How does an antibody grip a patch that mixes polar side chains and exposed backbone with a few rings and small hydrophobic groups? Polar atoms need partners when they give up water, while nonpolar surfaces need a close fit. That is the problem posed by this site on a DUF1425 domain-containing protein from Pasteurellaceae.

Target sequence: MMFKWVPFAIFSLFLTACGNNPQSYITGKSEPIVNIDAAINPYIEINAKSDSLSVKNVSQHPLQMVYKLFWYDKLGVSQSNDIEELGKNWQSLWLNAQEKQNISLVKPTIESENYRIYIKK

Starting antibody Fv: VH: EVQLVQSGAEVKKPGSSVKVSCKASGGNFRSANISWVRQAPGQGLEWMGAIIVSKDYANYAQKFQGRVTITADESTSTAYMELSSLRSEDTAVYYCARHLSSSGGGWYWGQGTLVTVSS VL: NFMLTQPHSVSESPGKTVTISCTRSSGSITDDHVQWYQQRPGSAPTTVIYENNKRASGVPDRFSGSIDSSSNSASLTISGLKTEDEADYYCQSYDFDTGVEVFGGGTKLTVL

A model of the two together, with the target as the first chain:
Amino acid sequence: MMFKWVPFAIFSLFLTACGNNPQSYITGKSEPIVNIDAAINPYIEINAKSDSLSVKNVSQHPLQMVYKLFWYDKLGVSQSNDIEELGKNWQSLWLNAQEKQNISLVKPTIESENYRIYIKK
Amino acid sequence: EVQLVQSGAEVKKPGSSVKVSCKASGGNFRSANISWVRQAPGQGLEWMGAIIVSKDYANYAQKFQGRVTITADESTSTAYMELSSLRSEDTAVYYCARHLSSSGGGWYWGQGTLVTVSS
Amino acid sequence: NFMLTQPHSVSESPGKTVTISCTRSSGSITDDHVQWYQQRPGSAPTTVIYENNKRASGVPDRFSGSIDSSSNSASLTISGLKTEDEADYYCQSYDFDTGVEVFGGGTKLTVL
């Protein structure tokens, strides 16, 4: 009986497990996804956390913008009624020069963990 | 109290460049938006461009695009305007101006810097 | 970009009322706020009206700003004229689409 070596599969799995460990893989705690239209991006600062969302107008002029929120559970599964969210109008956001506003984070379900925000002119 | 103090008058030859400084005191410089406006002798006010300091983002009037560069140095609380390829029609008083973050009271203006372009 | 057009000069007697117009060439005057600046000879400009009709700190209440959508214009009105009001006056607005500031050509006010 010639060879009694340990299978390569164990070693290969170890190398795969030691590979990249991206932030999103760890998380029910991944940061919200923020999509800012290029036309307004130079003029705003967004602070998006799982439990808070604020937008600041860093320009010297008032800004009229619109935004939408989409919600997901800790596995990334949509928690919004997609028909209802797709049918909703954009929400209005008006900020004076240097004004900061908090955006209310109303979860559609108990399972809602994180959100995506889209903001544009 | 916001104050803007500009560099002194300059005499330049055609084809050269000028760089005017604008030192801000009072307020939070990082939150500043600084405009540059020029005024030729006997003429009106002409906006050249502005910088949003916190974003390091400058935008320019189309007339000056490619000839003007506006920058800011947060460590010295100073904005700069550089105008290249100078011509006699660039002879003017150059102002910097700052808008307060609350929007109350409008712009605060520097004292102006005379730039004379002559051969 | 749009242009802002002002009369080149206006004159009026002390104690009277003067109105300086500022007409926007394209788009609506209501799209963005209008500011008004005063410039005395040899001096930097100073703000007198901001956000269409708000007086800057220290500006007398005889200075007022207004917007007329039907003529697509803004106006600076100075009542009870004093000789110290003799200056150049500029309107200014903003073009959000291009991110540029637009100044009117200026109006020389003479108080005779």
């Amino acid at each position: 009986m010639m060879f009694k070596w340990v299978p390569f599969a164990i070693f290969s799995l170890f190398l795969t497990a030691c590979g990249n460990n991206p932030q999103s893989y760890i998380t029910g705690k991944s940061e919200p996804i923020v999509n800012i239209d290029a036309a307004i991006n130079p003029y705003i600062e967004i602070n998006a956390k799982s439990d808070s969302l604020s937008v600041k107008n860093v320009s010297q002029h008032p800004l009229q913008m619109v935004y939408k929120l989409f919600w997901y559970d800790k596995l990334g599964v949509s928690q919004s009624n997609d028909i209802e969210e797709l049918g909703k109008n954009w929400q209005s956001l008006w900020l004076n020069a240097q004004e900061k506003q908090n955006i209310s984070l109303v979860k559609p379900t108990i399972e809602s963990e994180n959100y995506r925000i889209y903001i544009k002119k | 109290e916001v104050q803007l103090v500009q560099s002194g008058a300059e005499v330049k030859k055609p084809g050269s460049s000028v760089k005017v400084s604008c030192k801000a005191s009072g307020g939070n410089f990082r939150s500043a938006n600084i405009s540059w406006v020029r005024q030729a002798p006997g003429q009106g006010l002409e906006w050249m461009g502005a910088i949003i300091v916190s974003k390091d983002y400058a935008n320019y009037a189309q007339k000056f695009q490619g000839r003007v560069t506006i920058t800011a140095d947060e460590s010295t609380s100073t904005a700069y305007m550089e105008l290249s390829s100078l011509r006699s029609e660039d002879t003017a008083v150059y102002y910097c101006a700052r808008h307060l973050s609350s929007s109350g009271g409008g712009w605060y203006w520097g004292q102006g810097t005379l730039v004379t372009v002559s051969s | 970009n749009f242009m802002l057009t002002q009369p080149h000069s206006v004159s009026e007697s002390p104690g009277k009322t003067v109105t300086i117009s500022c007409t926007r060439s394209s788009g609506s005057i209501t799209d963005d706020h209008v500011q008004w600046y005063q410039q005395r000879p040899g001096s930097a400009p100073t703000t007198v009206i901001y956000e269409n009709n708000k007086r800057a700190s220290g500006v007398p209440d005889r200075f007022s700003g207004s917007i007329d959508s039907s003529s697509n214009s803004a106006s600076l009105t100075i009542s009870g004229l004093k000789t110290e009001d003799e200056a150049d006056y500029y309107c200014q607005s903003y073009d959000f689409d291009t991110g540029v500031e637009v100044f009117g050509g200026g109006t020389k006010l003479t108080v005779l």

Nothing here is measured in a laboratory: the structures are computed, and every outcome is judged from the predicted interface. Numbering runs sequentially along each chain, and binder residues are marked VH or VL. Each candidate is compared with the working design, the best so far.

## Candidate 1: VH S101F

Problem: Is VH S101F predicted to outperform the starting design at binding?

Solution: No, it underperforms badly. VH Ser101, in CDR-H3, rests against target Gln98. With phenylalanine, the complex cannot be modelled confidently, perhaps because the ring needs more room than this spot offers.

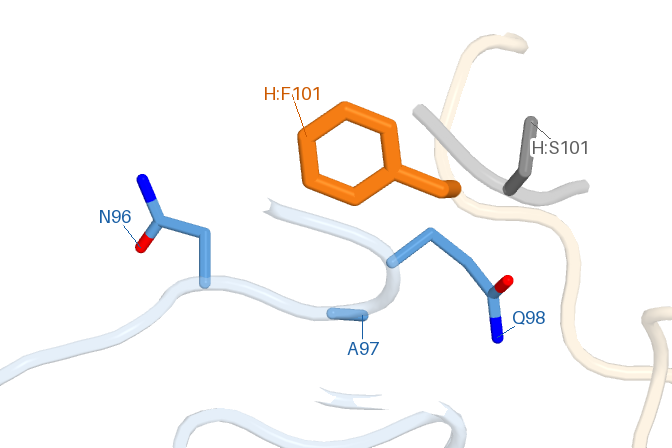
VH S101F near target Asn96, Ala97 and Gln98, with the old side chain gray, the new one orange and target residues blue. The close-ups each come from a single predicted structure, whose polar contacts are dashed; the description keeps to bonds found in a majority of the models.

## Candidate 2: VH W107T

Problem: Gain, loss or no change from VH W107T?

Solution: A large predicted loss. VH Trp107, in CDR-H3, has no lasting target contact, yet threonine leaves the binding arrangement uncertain. The big indole may support the antibody's own loop structure.

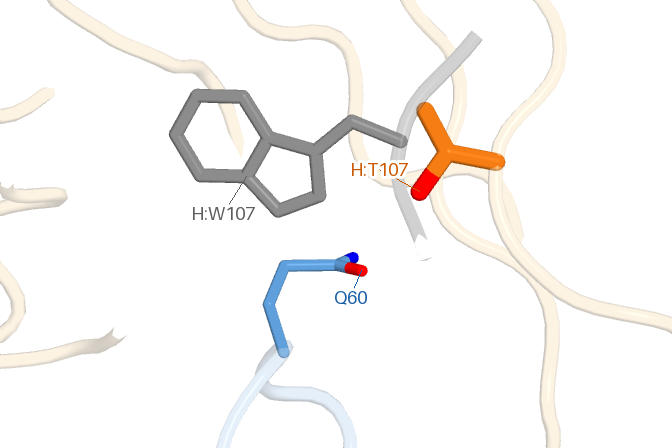
VH W107T with target Gln60.

## Candidate 3: VL Y94N

Problem: With VL Y94N, would the complex be more or less stable?

Solution: Much less stable, by prediction. VL Tyr94, in CDR-L3, lies against target His61, and the asparagine variant finds no reliable placement. A small amide is probably a poor substitute for a broad ring beside histidine.

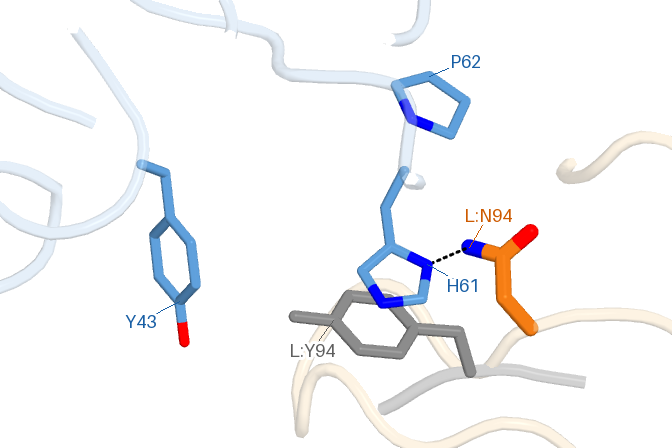
VL Y94N with target Tyr43, His61 and Pro62.

## Candidate 4: VH I52K

Problem: Is VH I52K affinity-enhancing, affinity-reducing or affinity-neutral?

Solution: Strongly affinity-reducing, as computed. VH Ile52, in CDR-H2, nestles against target Tyr43, Val58 and Ser59. Lysine yields no trustworthy complex, plausibly because burying a charge on this partly nonpolar surface is costly.

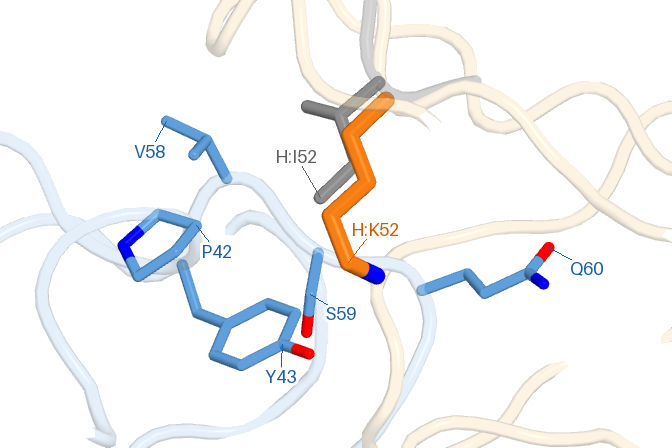
VH I52K laid onto the earlier design's pose, with target Pro42, Tyr43, Val58, Ser59 and Gln60.

## Candidate 5: VH W107Y

Problem: Should VH W107Y count as a gain-of-binding variant?

Solution: No, it is predicted to lose binding. Neither ring holds a target contact, so the cause appears indirect. Tyrosine costs less than threonine, suggesting that a smaller aromatic supplies part of tryptophan's support.

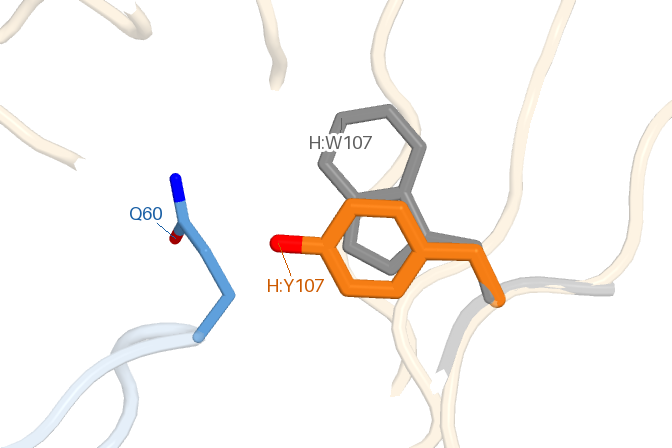
VH W107Y with target Gln60.

## Candidate 6: VH Y57W and W107Q

Problem: Do VH Y57W and VH W107Q together outperform the working design?

Solution: No, predicted binding is far weaker. VH Tyr57, in CDR-H2, covers target Pro42 and Tyr43, but the variant is too uncertain for new contacts to be read. Losing VH Trp107 could suffice, though the two effects cannot be separated. The starting sequence remains the working design.

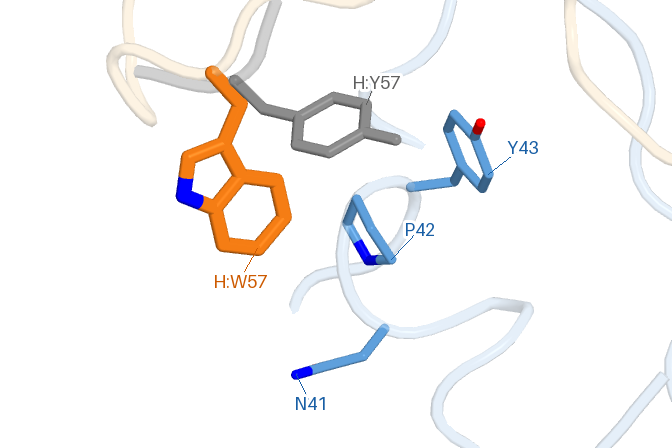
VH Y57W laid onto the earlier design's pose, with target Asn41, Pro42 and Tyr43.

## Candidate 7: VH N33E and S103Y

Problem: Gain, loss or no change from VH N33E with VH S103Y?

Solution: A predicted gain, and both replacements are kept. In CDR-H1, VH Asn33 hydrogen-bonds to the backbone of target Val58 and touches Ser59 and Gln60. Glutamate instead lies against target Gln60 and bonds to its backbone, a natural role for a longer hydrogen-bond acceptor. In CDR-H3, VH Ser103 grazes target Ala97, while tyrosine finds no steady partner. This pair alone cannot assign the credit.

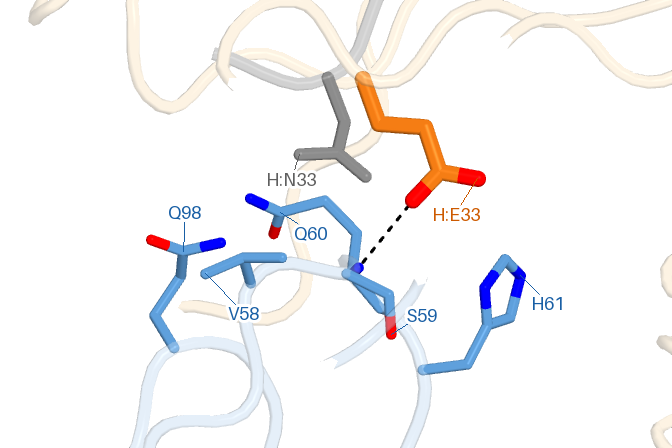
VH N33E with target Val58, Ser59, Gln60, His61 and Gln98.

## Candidate 8: VL G99F

Problem: Would VL G99F make the complex more or less stable?

Solution: More stable in the model, so it joins the working design. VL Gly99, in CDR-L3, scarcely reaches target Tyr43, whereas phenylalanine presses against both Tyr43 and Lys121. The ring probably fills vacant space beside the tyrosine and the lysine's hydrocarbon stem. The backbone of VL Phe96 also gains a hydrogen bond to target Lys121.

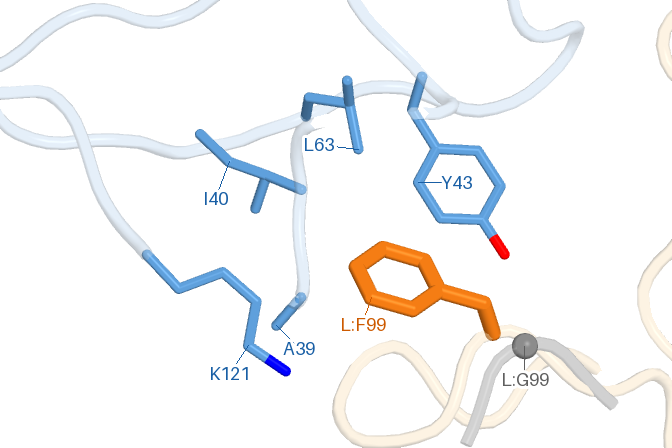
VL G99F with target Ala39, Ile40, Tyr43, Leu63 and Lys121.

## Candidate 9: VL Y94A and F96T

Problem: Does VL Y94A with VL F96T enhance affinity, reduce it or leave it alone?

Solution: It reduces predicted affinity. VL Ala94 still touches target His61, and VL Thr96, also in CDR-L3, keeps the backbone bond to target Lys121. VL Asp32 gains a hydrogen bond to target His61, and VL Phe99 reaches target Leu63. These additions may fail to repay the lost tyrosine ring, but either replacement could contribute.

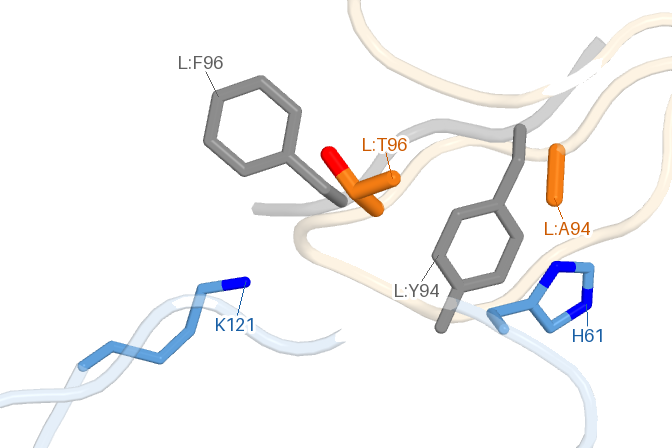
VL Y94A and F96T with target His61 and Lys121.

## Candidate 10: VL Y94N

Problem: In the present working design, is VL Y94N a gain-of-binding variant?

Solution: No, it loses predicted binding, though less severely than before. Asparagine stays against target His61, and VL Phe99 adds contact with target Leu63. The replacements adopted in between may cushion the loss of the ring.

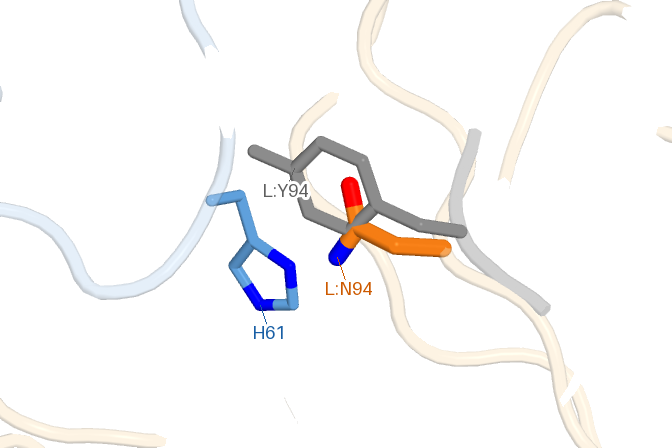
VL Y94N with target His61.

## Candidate 11: VH Y103R

Problem: Does VH Y103R outperform the working design at binding?

Solution: No, they are predicted to perform about alike, and tyrosine stays. Neither side chain engages the target consistently, which probably explains why trading a ring for a charge matters so little.

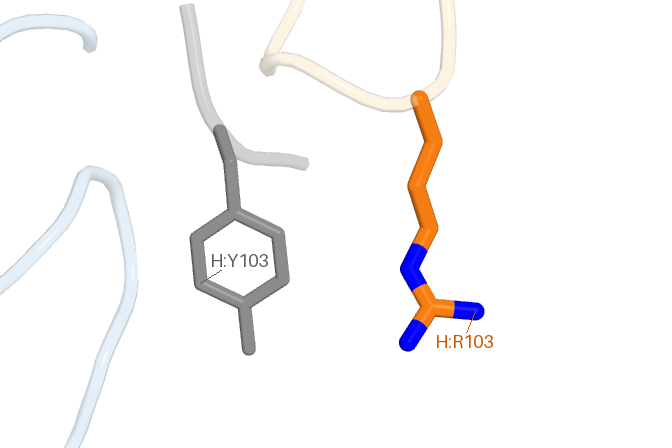
VH Y103R, with the old binder laid onto the new pose and no target residue close enough to draw.

## Candidate 12: VL F96S

Problem: Gain, loss or no change from VL F96S?

Solution: A computed gain, and serine is carried forward. The hydrogen bond to target Lys121 uses this residue's backbone, so it survives, although VL Asp97 loses its salt bridge to that lysine. The contacts do not explain the improvement. Possibly a small polar side chain suits the loop better than a ring with little to lean on.

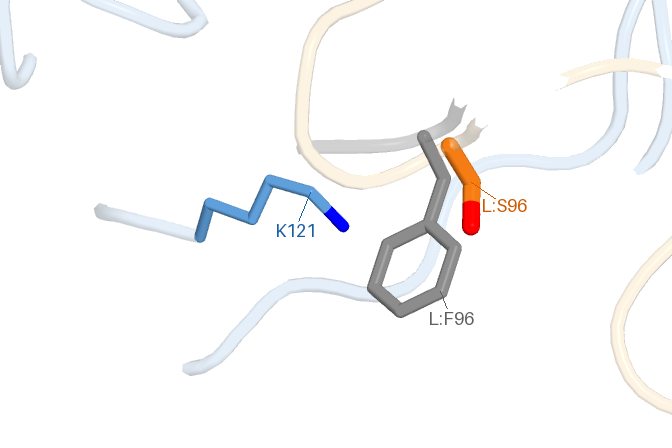
VL F96S with target Lys121.

## Candidate 13: VH Y57R

Problem: If VH Y57R went into the binder, would the complex be more or less stable?

Solution: Less stable, by prediction. Tyrosine contacts target Pro42 and Tyr43, while arginine retains only Pro42. An aromatic face likely fits these neighbouring rings better than a flexible, charged chain.

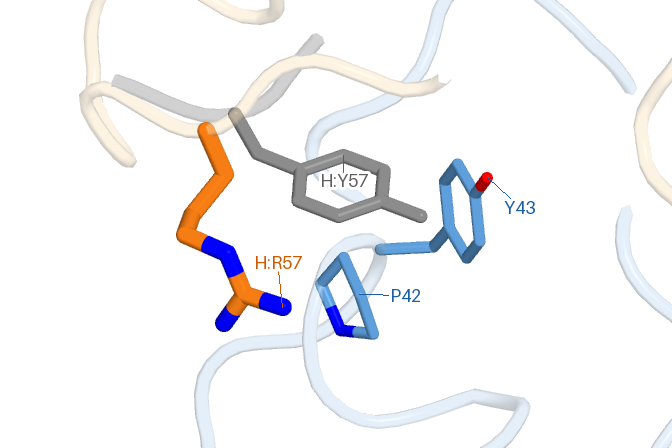
VH Y57R with target Pro42 and Tyr43.

## Candidate 14: VH Y103S

Problem: Is VH Y103S affinity-enhancing, affinity-reducing or affinity-neutral?

Solution: About neutral, as modelled, so the working design stands. Neither residue maintains a target contact. Since restoring the original serine changes so little, VH N33E probably supplies the gain in candidate 7.

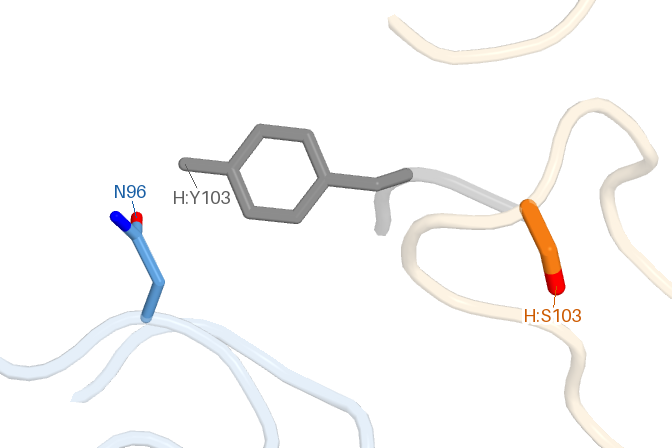
VH Y103S with target Asn96.

## Candidate 15: VL Y94I

Problem: Should VL Y94I be considered a gain-of-binding variant?

Solution: No, it is expected to lose binding. Like tyrosine, isoleucine meets target His61, but hydrophobic contact seems insufficient. Together with the asparagine results, this suggests that tyrosine's flat shape or reach matters.

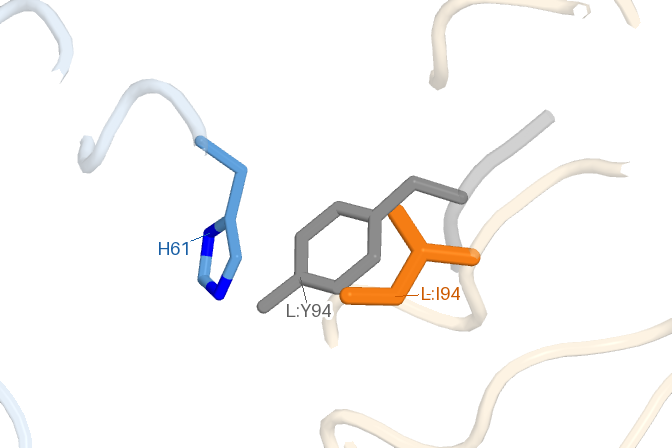
VL Y94I with target His61.

## Candidate 16: VH I52D and S54D

Problem: Do VH I52D and VH S54D together outperform the working design?

Solution: No, predicted binding is far poorer, with no dependable arrangement of the complex. In CDR-H2, VH Ile52 sits against target Tyr43, Val58 and Ser59, while VH Ser54 brushes target Glu45 and Val58. The first aspartate may bury a charge and the second may repel target Glu45, but their effects are not isolated.

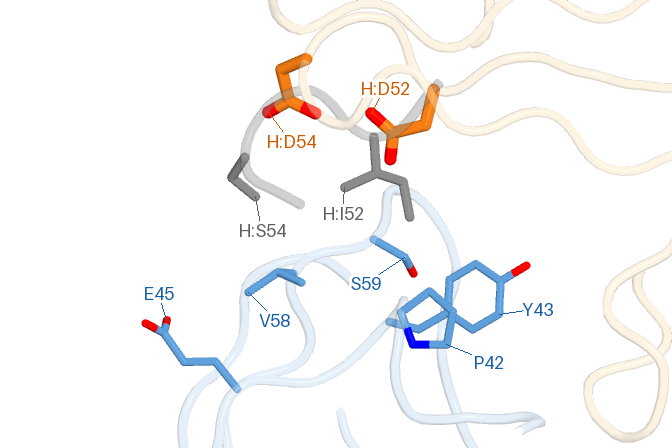
VH I52D and S54D with target Pro42, Tyr43, Glu45, Val58 and Ser59.

The best design overall is candidate 12, carrying VH N33E, VH S103Y, VL F96S and VL G99F. It is predicted to bind far better than the start, with moderate confidence in the modelled interface.

Final sequence: VH: EVQLVQSGAEVKKPGSSVKVSCKASGGNFRSAEISWVRQAPGQGLEWMGAIIVSKDYANYAQKFQGRVTITADESTSTAYMELSSLRSEDTAVYYCARHLSSYGGGWYWGQGTLVTVSS VL: NFMLTQPHSVSESPGKTVTISCTRSSGSITDDHVQWYQQRPGSAPTTVIYENNKRASGVPDRFSGSIDSSSNSASLTISGLKTEDEADYYCQSYDSDTFVEVFGGGTKLTVL

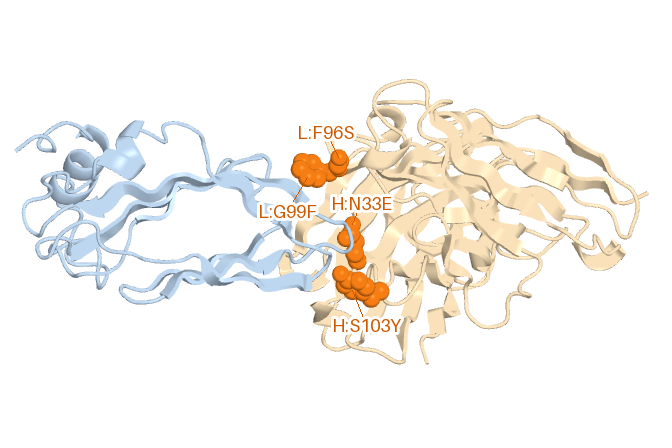
The whole final complex, with the target pale blue, the binder pale orange and side chains that differ from the start as orange spheres.

What, then, does this target want? Around target Pro42, Tyr43 and Val58, the predictions favor hydrophobic and aromatic cover from VH Ile52 and VH Tyr57. They also favor a ring at VL 99, spanning target Tyr43 and Lys121, and tyrosine at VL 94 against target His61.

Hydrogen bonds complete the modelled interface. VH Glu33 and the backbones of VH Ser31 and VH Ser101 engage target Gln60, with VH His99 packed alongside. VH Lys55 bonds to the backbone of target Asn41 and Ile44, and VL Glu101 to target His61, though neither binder residue is varied here. At VL 96 the backbone makes the bond, and serine is preferred to phenylalanine once VL Phe99 is present.

VH 103 tolerates serine, tyrosine or arginine. The predictions argue against charge at VH 52, arginine at VH 57, a bulky ring at VH 101 and nonaromatic replacements at VL 94. They also favor keeping VH Trp107, even though it has no steady hold on the target.